# Side chain by side chain: a minibinder for a TNase-like protein

The target was a TNase-like domain-containing protein from Synechococcales.

Target sequence: MTVWLALALAPLLAQANAATVLSVGDGDSLRLRRGDTQLKVRLACIDAPELRQRPEGERARQALQALLPVGSGVAVRRLATDRYGREVVELSHRGRNVNQALVARGAAFVYWAYIRGCDRQTYGRLETQARLQRLGVWATPGGLLRPWELRARSRR

Starting minibinder, 65 residues: MLPPMTKADREYMAYEAFLQRKLEEYYAEHYPGRKGYEPFLSEEEVDDLMAEVKAEFEERLRRAQ

A model of the two together, with the target as the first chain:
């Protein structure tokens, strides 16, 4: 009796915070399934190169795909819902923070204007380490043109 | 072993410190009393803020030369 209750409770608790990866859109956007609902999610506190920033945009998408293959289970920590209906989240997979892993690999920048709700010290340290090691977006001196600058230029 | 810091690395560290201060000032001025993460700005507004702060830093760097 007790063993059955423990097993049943454990899957229910995991489902309360868990979702399944349906697709990866780019380096910081994906779709998840949670129960009968599909979620559009945006990774909190980071900003990955746009797909049009070649080759870094596709490399960032591939880095996220490698960390979160389709069908993977993830724990979702929701920080907000943006005006586009996306849930702004930190994702964990096998006990690892995926947002932070992307920064550590140089697959994304820390998005400092949206850092509230995230561990500023850890994100900053990981970005500094990636930058000093010239990883990913930091391979070019000074780093890749920032995605937020590209977007701002495109609107003007 | 980390590579030695370059001039570009030092300028980025100065930029990052400047950015942190300007963002703290912006949120204190426009959203006093707010704590924690709440997305008060649209992504477009955040993009513009980030770009404006970087442009201001670059201008100050030019003037200091």

The site included the target's largely aromatic Y111, W112, A113 and Y114, a helix bearing E127, R131 and L132, and an arginine-rich stretch around W148. The binder met it with two helices and their connecting loop. Every structure and binding effect described here was computed rather than measured. Each mutant was compared with the baseline, meaning the best design up to that point.

## 1. D47M

D47M, in the binder's second helix, was predicted to be tolerated, leaving the baseline unchanged. The aspartate had hydrogen-bonded to target Y111 and formed salt bridges with R151 and R155, but also sat near the target's own D47. Methionine instead lay against target W148, R151, A152 and R155. Nonpolar contact and relief from repulsion may have offset the lost polar bonds.

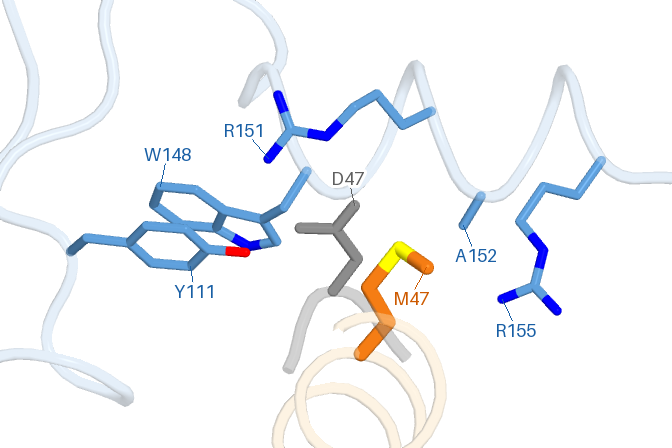
D47M, with the old side chain in gray, the new one in orange, and target Y111, W148, R151, A152 and R155 in blue. These views use one predicted model apiece and draw its polar contacts as dashes; a bond that most other predictions lack is treated as absent in the text.

## 2. Y27L+D47Y

The Y27L+D47Y mutant ranked worse and was dropped. In the baseline, binder Y27 reached from the first helix to hydrogen-bond with the backbone of target A113, while binder D47 paired with target arginines. Neither replacement could preserve those interactions. However, the mutant could not be placed reliably, and this pair alone did not show which swap was responsible.

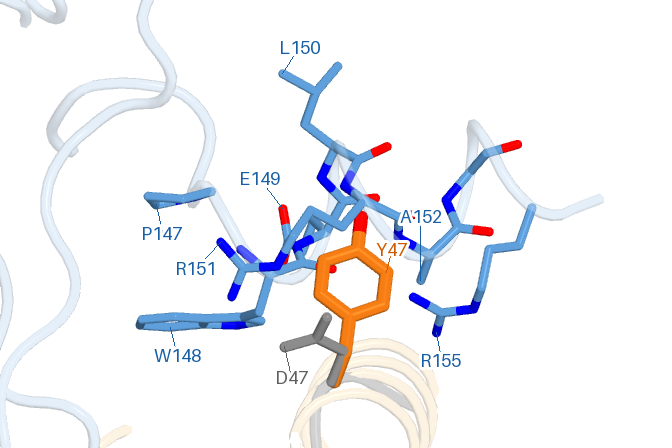
D47Y laid onto the baseline pose, near target W148, R151, A152 and R155.

## 3. Y27L

Y27L alone also lowered predicted affinity and was not kept. Leucine has no hydroxyl to offer the backbone of target A113, so this baseline may have relied on that hydrogen bond. The leucine's own contacts remained uncertain.

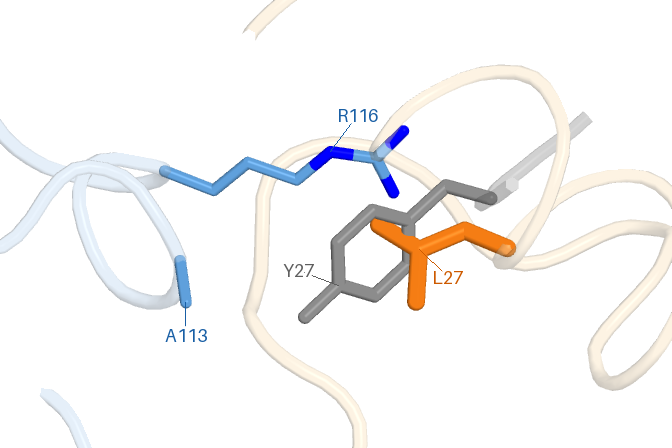
Y27L beside target A113 and R116.

## 4. V46Y

V46Y, in the second helix, was computed to be unfavorable, so valine stayed. It had nestled among target Y111, A113 and Y114. A much larger tyrosine may have crowded that space, although there was no trustworthy model of the complex to confirm it.

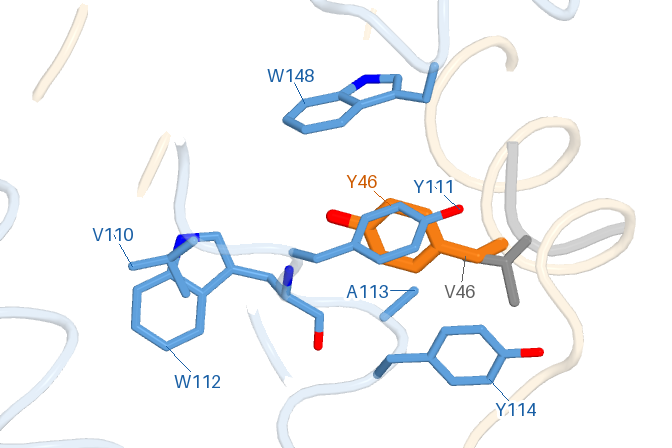
V46Y laid onto the baseline pose, among target Y111, A113, Y114 and W148.

## 5. Q20M

Predicted affinity hardly moved with Q20M, and the baseline stood. This first-helix glutamine had rested against target W112 and hydrogen-bonded to R120. Methionine kept only the tryptophan contact, suggesting that the hydrogen bond contributed little on balance.

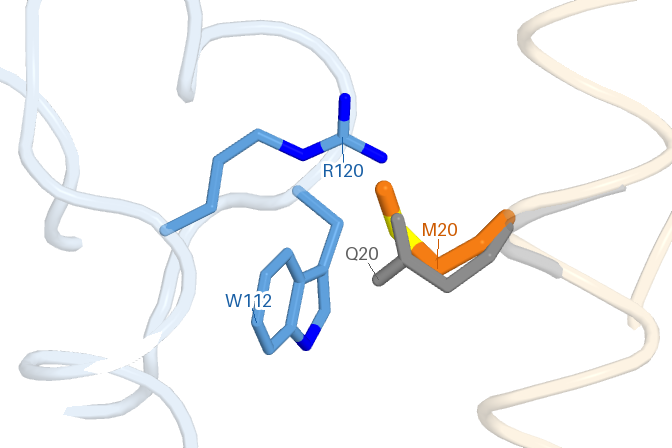
Q20M with target W112 and R120.

## 6. D48E

D48E was predicted to be damaging and was set aside. The aspartate, in the second helix, had formed a salt bridge with target R155. Glutamate carries the same charge on a longer side chain, so reach may have mattered, but the mutant's placement was too uncertain to tell.

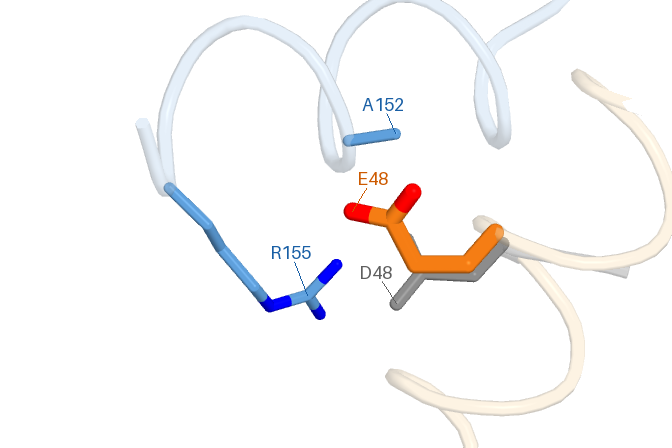
D48E near target A152 and R155.

## 7. K54Y

With K54Y, further along the second helix, the design ranked worse and lysine was retained. It had formed a salt bridge with target E149, despite lying near the like-charged R146. Losing that bridge was a plausible cost of neutral tyrosine, though no dependable binding geometry emerged.

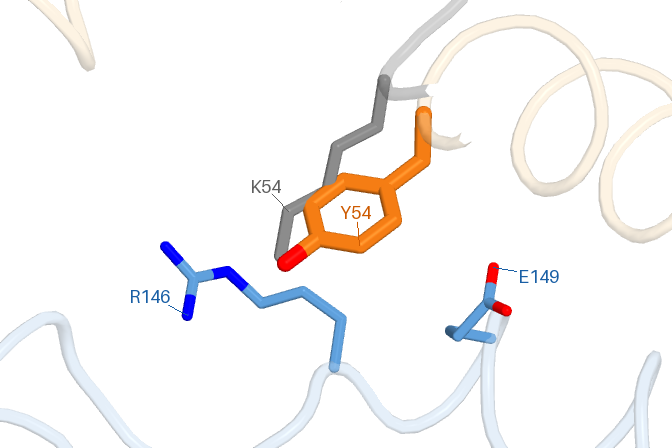
K54Y alongside target R146 and E149.

## 8. L2M

L2M ranked about level with the baseline and was not adopted. Leucine, in the binder's N-terminal tail, had touched target L132 and Q133. Methionine found no consistent partner, and binder P3 also lost contact with L132. The tip of the tail therefore seemed to contribute little.

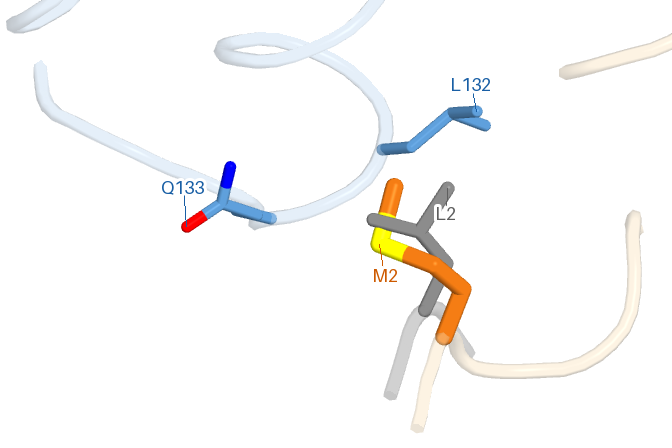
L2M with target L132 and Q133.

## 9. L41D

L41D, in the connecting loop, gave far higher predicted affinity and became the baseline. Leucine had used its backbone to hydrogen-bond with target Y114, whereas aspartate only grazed target R83. Meanwhile, binder F40 settled against target A113 and Y114, and binder Y27 lost its hydrogen bond to the A113 backbone.

The aspartate's faint contact did not explain so large a gain. The swap may have let the loop sit differently, and an extra negative charge may have suited the arginine-rich surroundings.

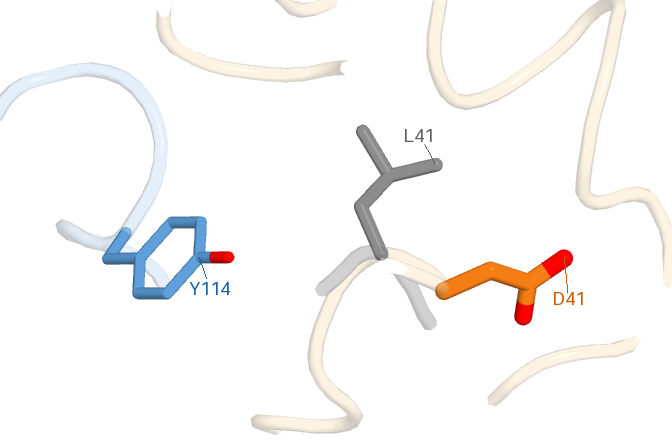
L41D next to target Y114.

## 10. E16R

The modelled interface improved with E16R, which was carried forward. In the current baseline, this first-helix glutamate had touched and hydrogen-bonded to target W112, but lay close to the negatively charged E127. Arginine stayed against W112, formed a salt bridge with E127, and hydrogen-bonded to target T128 and the G124 backbone.

Turning repulsion into attraction was the likely benefit, helped by arginine's long reach and ability to donate several hydrogen bonds. Nearby, binder Y12 gained a hydrogen bond to target E127, while binder Q20 lost its bond to target R120.

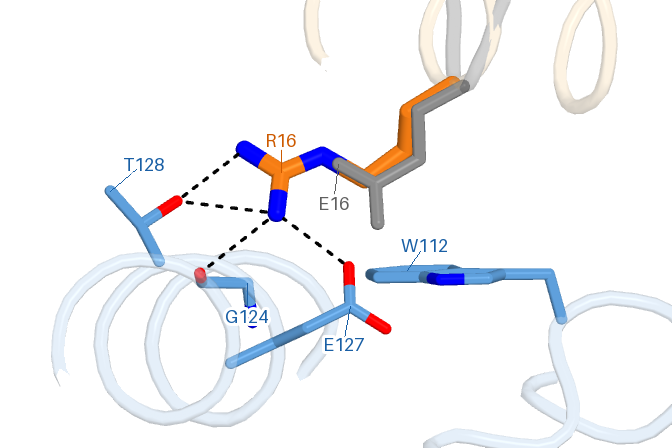
E16R among target W112, G124, E127 and T128.

## 11. L19F

L19F was computed to be neutral, so leucine remained. It had leaned on target W112 from the first helix. Phenylalanine reached both W112 and A113, but binder L23 lost its own contact with W112. The larger ring apparently redistributed hydrophobic contact without a net gain.

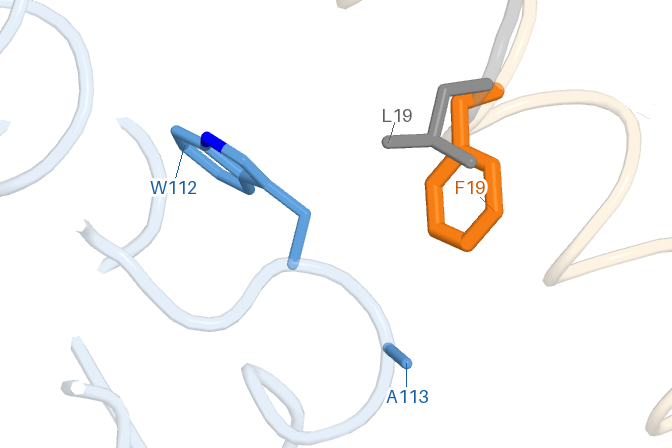
L19F beside target W112 and A113.

## 12. P3V+R16N

P3V+R16N ranked far worse and was discarded. In the tail, valine only skimmed target L132, where proline had rested. Asparagine, short and uncharged, just brushed target W112 and E127, giving up arginine's salt bridge and hydrogen bonds. Binder L2 and M5 lost contacts too. Either swap, or both, could have driven the decline.

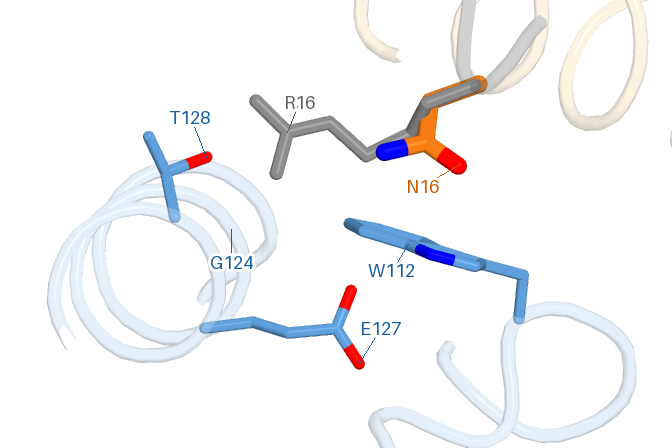
R16N with target W112, G124, E127 and T128.

## 13. R16V

Predicted affinity was lower with R16V, and arginine kept its place. Valine preserved contact with target W112 but had no polar group for G124, E127 or T128. Binder A8, Y12 and M13 also lost contacts along that target helix. This single swap suggested that hydrophobic contact alone could not replace arginine's polar network.

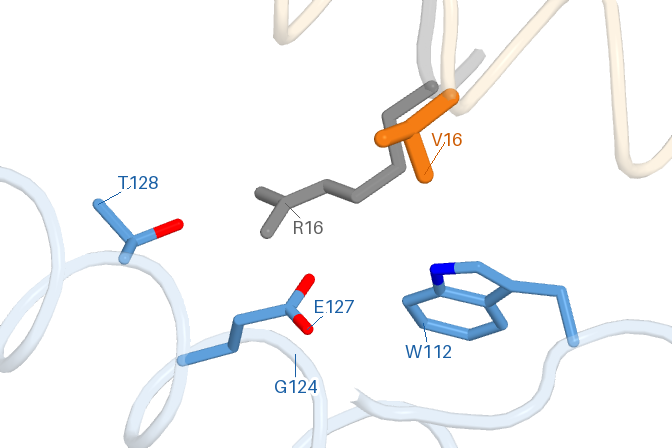
R16V near target W112, G124, E127 and T128.

## 14. M5S

M5S, in the tail, was computed to be unfavorable and went no further. Methionine had lain against target L132, while the small, polar serine made no lasting contact. Binder L2, A8 and M13 each lost an interaction as well, so M5 may have helped seat both the tail and the start of the first helix.

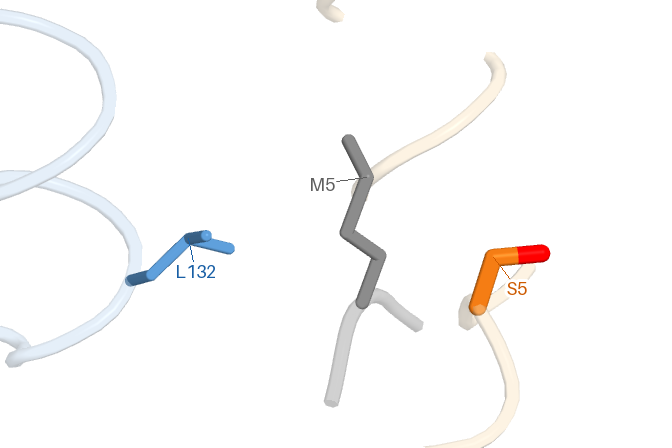
M5S next to target L132.

## 15. Y27L+V46A

Together, Y27L+V46A were predicted to be advantageous, and both entered the baseline. Binder Y27 had rested on target R116, which leucine scarcely reached. Binder V46 had touched target Y111 and Y114, and alanine kept only Y114. Binder D47 also lost its salt bridge with target R155.

The gains appeared in the connecting loop. The backbone of binder R34 hydrogen-bonded to target R116, while binder Y37 met target A44 and hydrogen-bonded to the C45 backbone. Smaller side chains may have given the loop room to settle, but neither swap could be credited alone. Y27L had ranked worse in the starting design; it may have cost less here because the tyrosine's hydrogen bond had already disappeared with L41D.

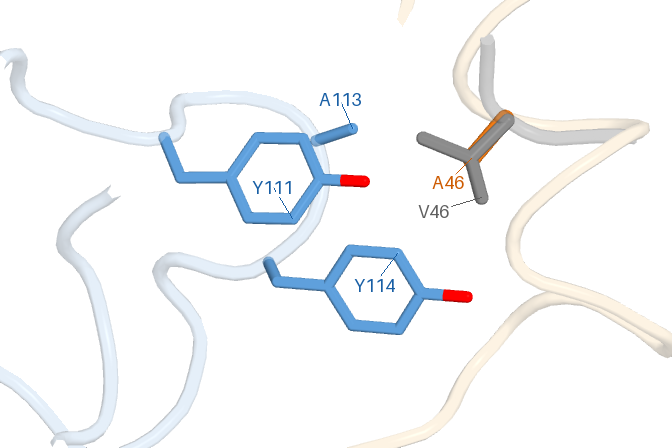
V46A among target Y111, A113 and Y114.

## 16. P39T

P39T was predicted to be tolerated but did not displace the baseline. This loop proline had contacted target Y114 and R116. Threonine retained only R116, and binder Y37 lost its hydrogen bond to the Y114 backbone. Those contacts seemed dispensable in this setting.

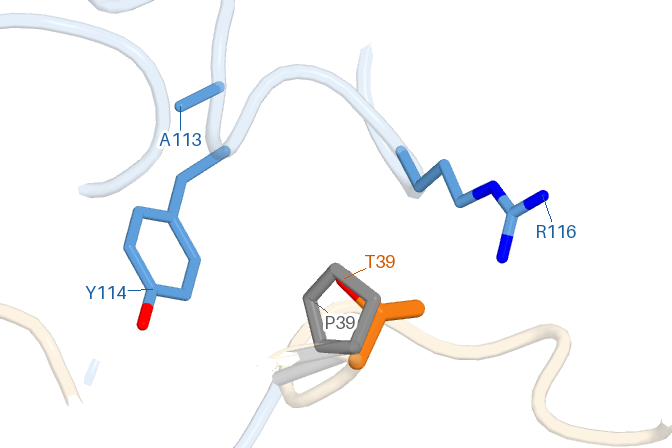
P39T beside target A113, Y114 and R116.

## The best-ranked design

The design from mutant 15, carrying E16R+Y27L+L41D+V46A, ranked far better than the start, and its interface was modelled with confidence.

Final sequence: MLPPMTKADREYMAYRAFLQRKLEEYLAEHYPGRKGYEPFDSEEEADDLMAEVKAEFEERLRRAQ

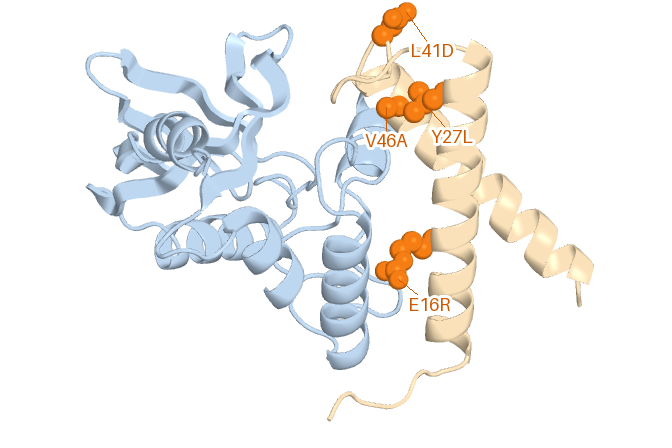
The whole final complex, with the target in pale blue, the binder in pale orange and the swapped side chains as orange spheres.

## What this target wants from a binder

Along the binder's first helix, the predictions favored arginine at position 16, facing target E127, over glutamate or valine. Binder L19 and L23 supplied hydrophobic contact with target W112, and binder D9 paired with target R131 and R134, though positions 9 and 23 were never varied. In the tail, nonpolar M5 was preferred to serine against target L132.

In the connecting loop, aspartate in place of leucine at position 41 brought the largest predicted gain, with binder Y37 and F40 providing aromatic contact around target Y114. Leucine at 27 and alanine at 46 were favored as a pair, in a design that already carried D41 and R16.

On the second helix, the predictions favored keeping a short acid at 48 for target R155 and lysine at 54 for target E149, while position 47 accepted aspartate or methionine. They argued against tyrosine at 46 or 54, a longer acid at 48, and removing Y27 while it still hydrogen-bonded to the target's backbone.